# Mutating a nanobody against a bacterial cyclic nucleotide-binding domain-containing protein

Target, a bacterial cyclic nucleotide-binding domain-containing protein: MKQELGLLHYLDAAEVDQIGCYFARRVATEGEVLWQEGDPCDYLAFITAGRIEVKKQTEFPGRQVIVGIYGPGSIAGELCIVDGEPRAVTAVAVEPTTLITLTRTELDRLLDEHPRVGGHFLQGILGRVSLRLRKSFDRLAELF

Starting nanobody, numbered sequentially along the chain: EVQLVESGGGLVQAGGSLRLSCVASGIISSRSIMAWYRQPPGNERDWVATIVLSIGTYADSVKGRFTVSRDNAKNTLYLQMNSLEPEDTATYYCWDSSNSIWGQGTLVTVSS

Co-folded model of the target and the binder:
């Protein structure tokens, strides 16, 4: 728990200890579907071990394509937990996978009970999103 | 615990309007994200609209026709549905993110 949350860079060890109780560990077996495209987004997850393939439905019924692979250090659901949009992709564990999860219910409790530390946690999430967005700009610039 | 109850469904002609209500029986955080989904007969559930605080977002198929709103004093989520089409026929479900719960649904039938 502590090592995984420390990757956000905006939380010190004491802050991680303070909010660790809002998170849960989950183990997914090979082949386990974590969520399907179109599902409501009711938790975010930090992948600590293993591998998840994310798939999107193609124009051809019954055909999905892999659009990404999440491994240790990846975060999923960080956008949709905030904006309420449905899951954009189906996520399947392709080997035994360990997750640290935060439900929307627990996120709301964290923010109410520890607003300053919750703010730092959200700053860490925003930093990860910002990095992904900047990488996307770089990829677009390469196409031109 | 908290329960969600949808109402306001029924039979309506194409081009008509309905207003759906979703009343919560317990405390729902004003910060909670709430949403409407629908399940057409024989099909999978589709997202319709989400409200975050006072801001609604919508599936492309309903933009400009549907409006989601919320009255925190009444513990109620609304869906105003205008310019209804036969393709809008479905059971409509309310969802609350803070408790991760669904209502039982209300049937909307749009006839041509």
């Amino acid at each position: 728990m502590k090592q995984e949350l420390g990757l956000l860079h905006y939380l010190d060890a004491a802050e991680v200890d303070q909010i660790g109780c809002y998170f849960a560990r989950r183990v997914a077996t090979e082949g386990e579907v974590l969520w399907q495209e179109g599902d409501p987004c009711d938790y975010l997850a930090f992948i600590t071990a293993g591998r998840i393939e994310v798939k999107k439905q193609t124009e051809f019924p019954g055909r999905q394509v892999i659009v990404g692979i999440y491994g240790p250090g990846s975060i999923a659901g960080e956008l949709c937990i905030v904006d309420g949009e449905p899951r954009a992709v189906t996520a399947v564990a392709v080997e035994p996978t360990t997750l640290i999860t935060l439900t929307r219910t627990e996120l709301d409790r964290l923010l109410d009970e520890h607003p300053r530390v919750g703010g730092h946690f959200l700053q860490g999430i925003l930093g990860r999103v910002s990095l992904r967005l900047r990488k996307s700009f770089d990829r677009l610039a390469e196409l031109f | 615990e908290v329960q969600l109850v949808e109402s306001g469904g029924g039979l309506v002609q194409a081009g008509g309007s309905l207003r759906l209500s979703c009343v919560a029986s317990g405390i729902i955080s004003s910060r909670s994200i709430m949403a409407w989904y629908r399940q057409p007969p024989g099909n999978e559930r589709d997202w319709v609209a989400t409200i975050v605080l006072s801001i609604g977002t919508y599936a492309d198929s309903v933009k400009g026709r549907f409006t989601v709103s919320r009255d925190n004093a009444k513990n109620t989520l609304y869906l105003q549905m205008n310019s209804l089409e036969p393709e809008d026929t479905a059971t409509y479900y309310c969802w609350d993110s803070s408790n991760s719960i669904w209502g039982q649904g209300t049937l909307v039938t749009v006839s041509s």

All structures and outcomes here were computed, and none was measured experimentally.

Candidate 1. Given Arg31Ile/Ser97Arg, predicted binding dropped. In the starting design, CDR1's Arg31 made a backbone hydrogen bond to target Arg104 and a salt bridge with target Asp112, while CDR3's Ser97 grazed target Arg104 and Thr105. The variant could not be placed reliably, so neither mutation could be singled out. The starting design remained the running best.

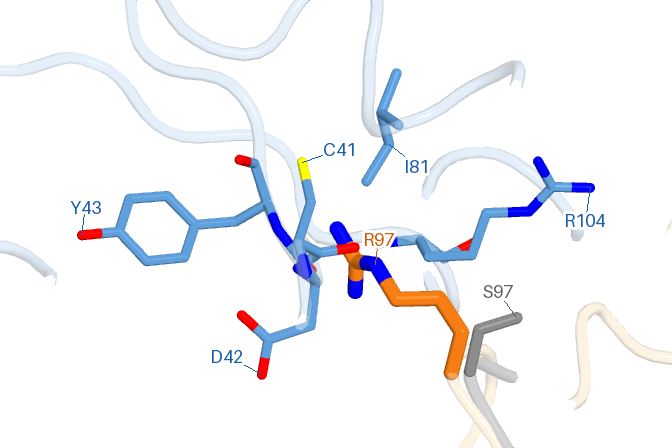
Ser97Arg overlaid on the earlier pose near target Asp42, Ile81 and Arg104, with the old side chain gray, the new one orange and target residues blue. In every panel, a dashed line is a polar contact in that particular model; the text counts only contacts that most of the models share.

Candidate 2. The predicted effect of Ser97Glu on binding was unfavorable. Again the pose was uncertain. Both replacements for serine were larger, and their charges were opposite, which suggested limited room at this position.

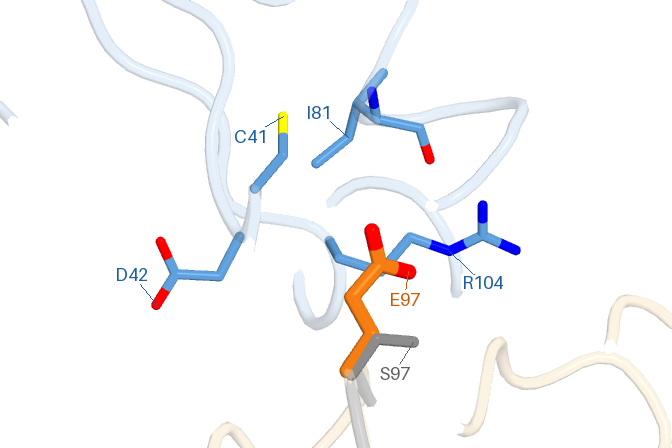
Ser97Glu overlaid on the earlier pose near target Cys41, Asp42, Ile81 and Arg104.

Candidate 3. Once Thr57Arg was made, the binder was expected to grip the target more tightly than the running best. In CDR2, threonine had only brushed target Glu85. Arginine lay against target Asp83 and Glu85 and formed a salt bridge with the latter. A long, positive side chain plausibly suited this acidic patch, even though the binder's Arg31 lost its salt bridge. The mutation was carried forward.

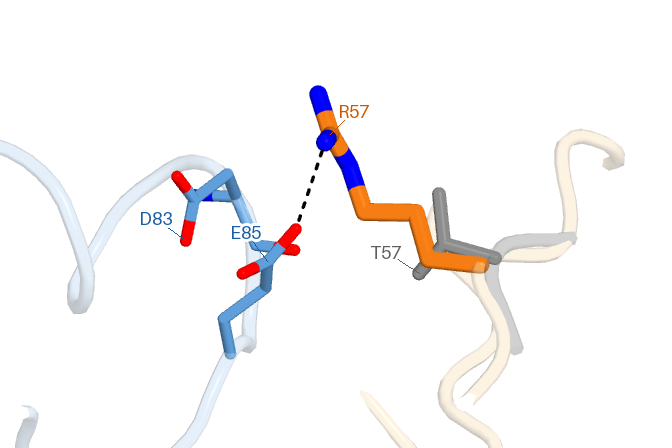
Thr57Arg with target Asp83 and Glu85.

Candidate 4. With Asn99Gln, computed binding rose. Asparagine in CDR3 had lightly touched target Thr105, and glutamine made no lasting contact. However, the binder's Ser97 gained a backbone hydrogen bond to Thr105, so the benefit may have come indirectly, through the shape of the loop. Gln99 was kept.

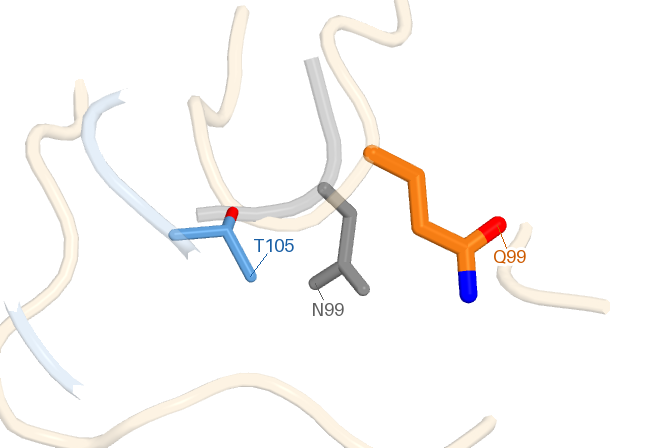
Asn99Gln with target Thr105.

Candidate 5. The modelled effect of Ser32Asn/Ile33His was strongly unfavorable. In CDR1, Ser32 had made no persistent contact, and Asn32 just reached target Asp108. Ile33 had rested on target Gly84 and Arg104. Histidine retained that packing, extended it to target Ile81 and Val82, and hydrogen-bonded to their backbones and to Arg104. The added contacts did not explain the decline, although burying a polar ring may have cost more than they returned.

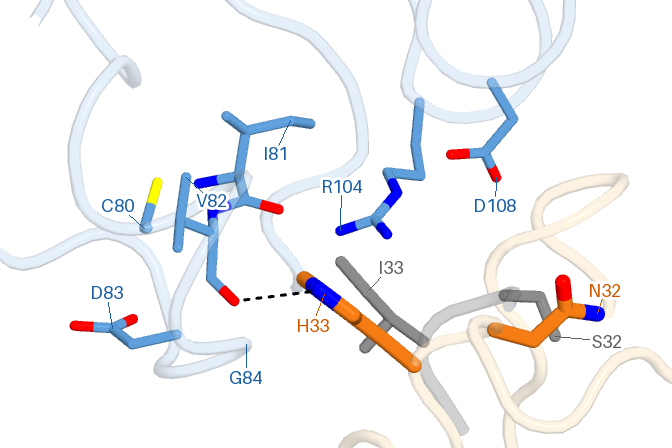
Ser32Asn/Ile33His with target Ile81, Val82, Gly84, Arg104 and Asp108.

Candidate 6. After Arg31Asn, the binder was predicted to hold the target more loosely than the running best. Both residues made the backbone hydrogen bond to target Arg104, and the salt bridge was already absent, so direct contacts offered no explanation. Losing a positive charge near target Asp108 and Asp112 may have mattered.

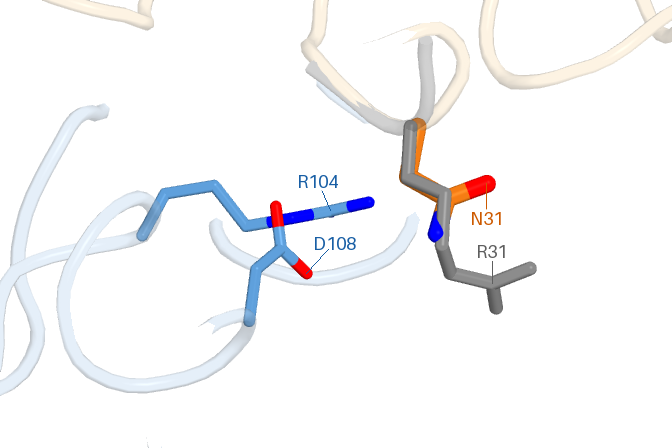
Arg31Asn with target Arg104 and Asp108.

Candidate 7. Predicted binding increased with Ser54Gly/Ser98Thr. CDR2 position 54 had no stable target contact before or after, and in CDR3 threonine preserved serine's backbone hydrogen bond to target Thr105. The contacts therefore showed neither why the pair helped nor which mutation was responsible. Both joined the running best.

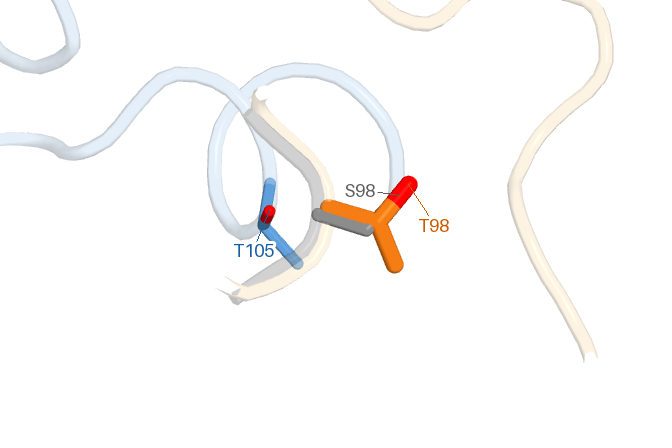
Ser98Thr with target Thr105.

Candidate 8. Arg57Glu had a markedly unfavorable effect on computed binding. Arginine's packing on target Asp83 and Glu85 disappeared along with its salt bridge, and the new carboxylate sat close to that of Glu85. Attraction had probably become repulsion, supporting the electrostatic reading of candidate 3.

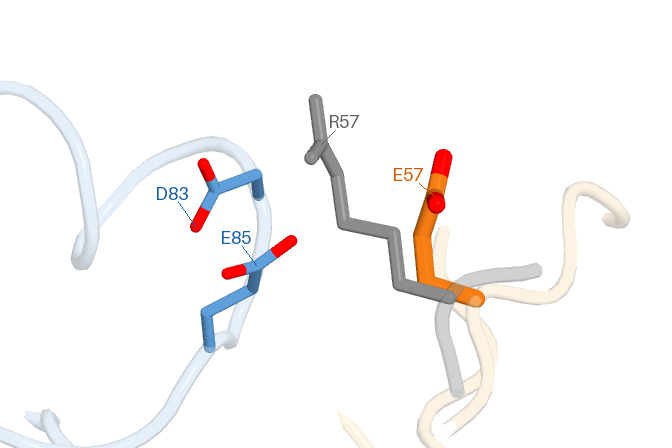
Arg57Glu with target Asp83 and Glu85.

Candidate 9. Once Trp95Tyr was made, the expected grip was much looser than that of the running best. The CDR3 tryptophan had covered target Pro40 and Asp42, whereas the smaller tyrosine reached only Pro40. The binder's Arg31 and Ser97 lost their backbone hydrogen bonds, and Ser97 its packing on target Arg104. New packing by binder Ile33 on target Val82, and by binder Thr98 on Arg104, evidently did not compensate. The broad indole ring seemed to help seat the surrounding loops.

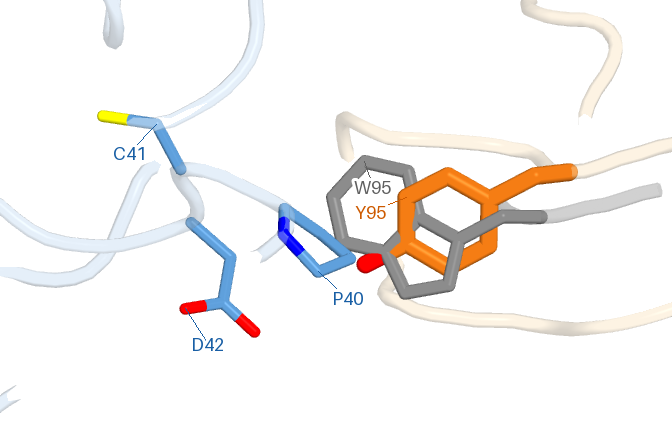
Trp95Tyr with target Pro40, Cys41 and Asp42.

Candidate 10. Given Ser32Asn/Arg57Asp, modelled binding fell sharply. Ser32 had skimmed target Asp108, and asparagine also skimmed target Arg104. Asp57 still touched target Glu85, but the salt bridge gave way to like charges at close range. Added packing of binder Ser100 on target Asp42 brought no rescue. The resemblance to candidate 8 pointed to position 57, although Asn32 could have contributed.

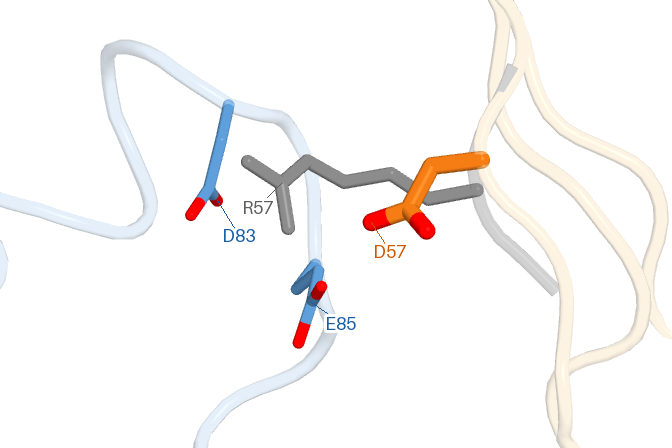
Arg57Asp with target Asp83 and Glu85.

Candidate 11. The predicted effect of Val52Pro/Thr98Ser was adverse. CDR2's valine had made glancing contact with target Val82, Asp83, Gly84 and Arg104, while proline settled on Asp83 alone. Ser98 retained the backbone hydrogen bond to target Thr105, and the binder's Arg31 even recovered its salt bridge with target Asp112. Proline may have constrained the loop, or threonine's methyl group may have been missed; the paired change could not distinguish these possibilities.

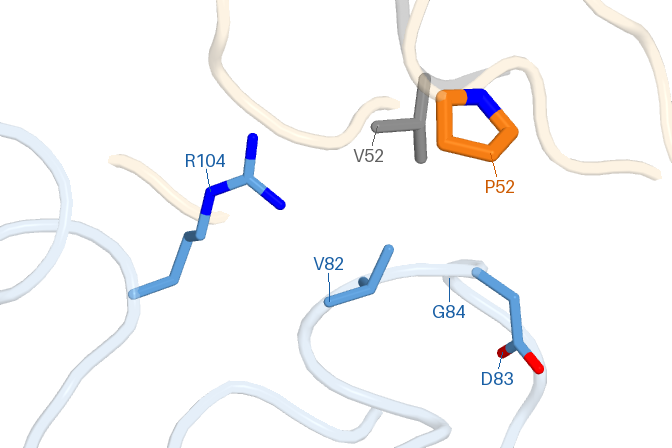
Val52Pro with target Val82, Asp83, Gly84 and Arg104.

Candidate 12. With Thr50Tyr, the binder was expected to grip far more loosely than the running best. The CDR2 threonine had nestled against target Gly84 and hydrogen-bonded to its backbone. No dependable pose emerged for tyrosine. Because glycine lets a partner approach the main chain closely, the site probably lacked space for an aromatic ring.

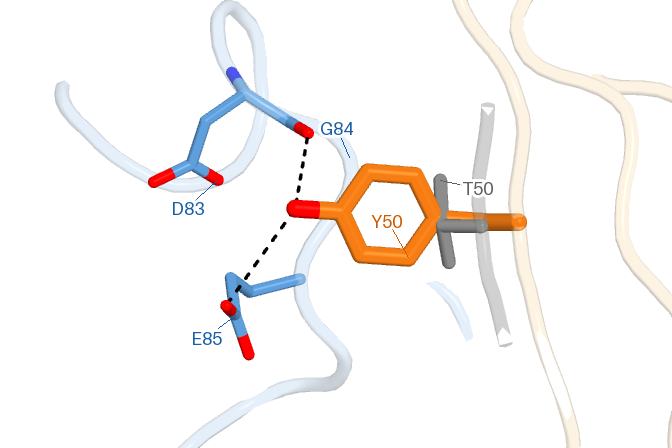
Thr50Tyr with target Asp83, Gly84 and Glu85.

Candidate 13. Computed binding rose with Arg31Lys/Leu53Gly. Lysine kept the backbone hydrogen bond to target Arg104 and formed the salt bridge with target Asp112 that arginine lacked in the running best. Neither leucine nor glycine at CDR2 position 53 engaged the target steadily. The salt bridge was a plausible contributor, but an altered CDR2 shape was also possible. Both mutations were carried forward.

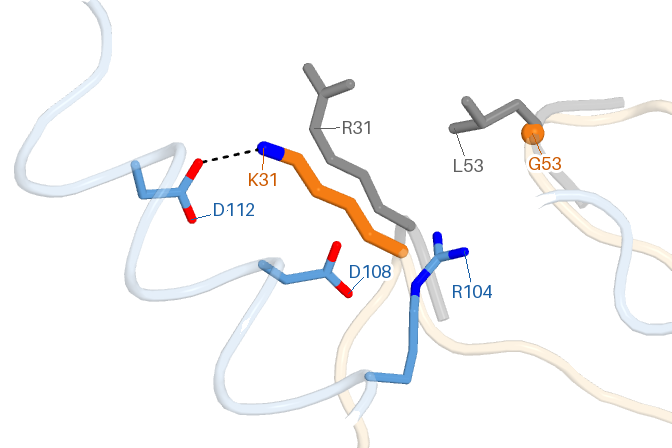
Arg31Lys/Leu53Gly with target Arg104, Asp108 and Asp112.

Candidate 14. Ile33Gln had an unfavorable predicted effect. Glutamine stayed against target Gly84 and hydrogen-bonded to the backbones of target Cys80 and Ile81, but gave up isoleucine's packing on target Arg104. As in candidate 5, a polar replacement added hydrogen bonds without benefit, suggesting that the site preferred a nonpolar side chain.

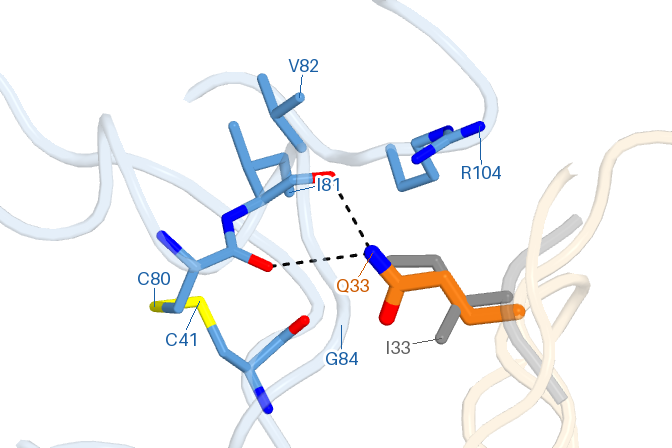
Ile33Gln with target Cys80, Ile81, Gly84 and Arg104.

Candidate 15. Once Thr98Arg was made, the modelled hold was much weaker than that of the running best. Arginine maintained the backbone hydrogen bond to target Thr105 and added a salt bridge with target Asp108, and binder Ser100 gained packing on target Asp42. Yet the binder's Ser97 lost both its packing on target Arg104 and its backbone hydrogen bond to Thr105. Accommodating the long side chain may have shifted CDR3 at too high a price.

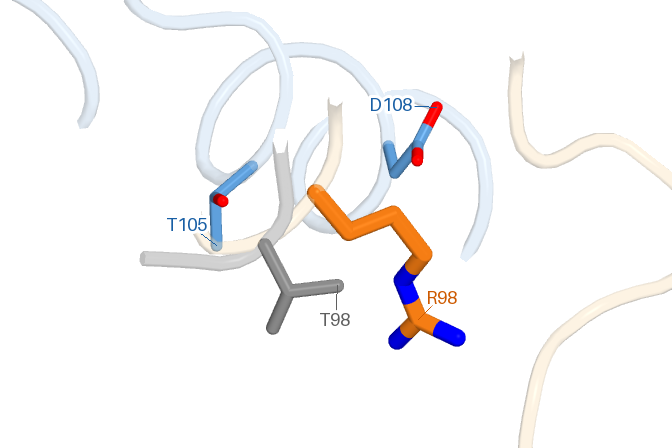
Thr98Arg with target Thr105 and Asp108.

Candidate 16. With Trp95Val, predicted binding dropped steeply. Valine retained none of tryptophan's contact with target Pro40 and Asp42. As with tyrosine, the binder's Ser97 lost its hold on target Arg104 and Thr105, while binder Thr98 came to rest on Arg104. Both smaller residues thus appeared to leave CDR3 poorly supported.

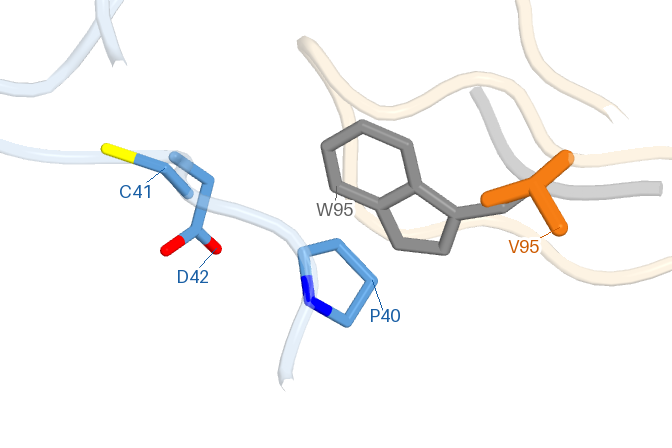
Trp95Val with target Pro40, Cys41 and Asp42.

Candidate 17. The computed effect of Ser29Ala/Ser100Tyr was strongly unfavorable. In CDR1, alanine lost serine's faint contact with target Asp108. In CDR3, tyrosine replaced a hydrogen bond to target Asp42 with packing, and binder Ser97 no longer leaned on target Arg104. A small hydroxyl side chain probably suited the carboxylate better, though neither mutation was tried alone.

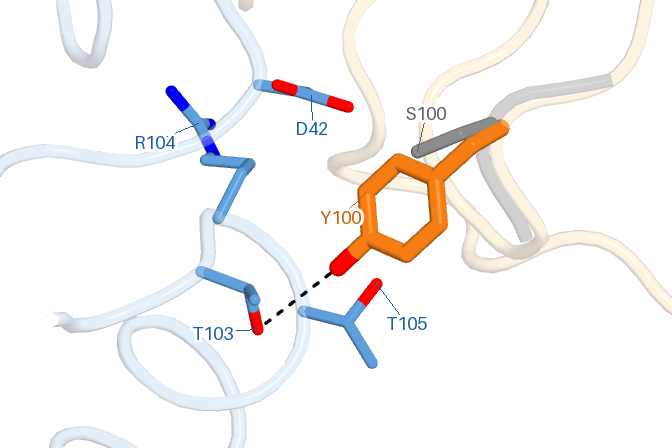
Ser100Tyr with target Asp42, Arg104 and Thr105.

The best design overall was candidate 13, carrying Arg31Lys/Leu53Gly/Ser54Gly/Thr57Arg/Ser98Thr/Asn99Gln. It was predicted to bind far better than the start, with a confidently modelled interface.

Final sequence: EVQLVESGGGLVQAGGSLRLSCVASGIISSKSIMAWYRQPPGNERDWVATIVGGIGRYADSVKGRFTVSRDNAKNTLYLQMNSLEPEDTATYYCWDSTQSIWGQGTLVTVSS

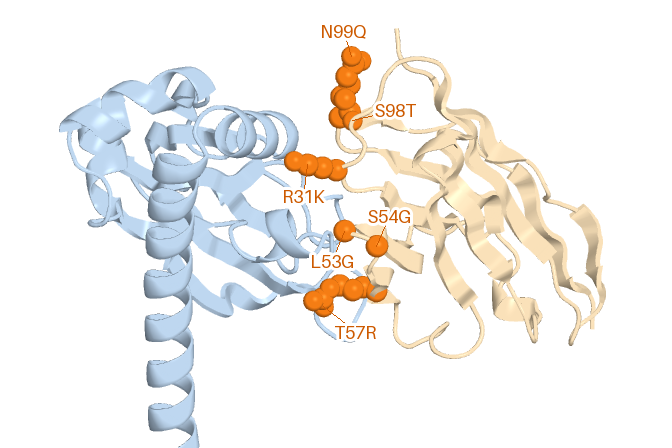
The final complex, with the target pale blue, the binder pale orange and side chains that differ from the start as orange spheres.

Against this target, the predictions favored positive charge at binder position 57, facing target Asp83 and Glu85, and at position 31, near target Asp112. They favored the large ring of binder Trp95 over target Pro40 and Asp42, and nonpolar Ile33 and compact Thr50 against target Gly84. Binder framework residues completed the interface, with Tyr37 and Trp102 on target Pro40 and Trp47 on target Glu85 and Pro86, but were never varied.

In CDR3, the predictions favored small hydroxyl side chains: Ser97 and Thr98 with their backbones bonded to target Thr105, and Ser100 bonded to target Asp42. Gln99 helped without lasting contact, while Gly53 and Gly54 were only ever introduced alongside other mutations.

The predictions argued against acidic residues at binder position 57, polar ones at 33, smaller ones at 95, and bulky ones at 50, 97, 98 and probably 100. An added hydrogen bond or salt bridge was no guarantee of better predicted binding, especially when existing contacts were lost.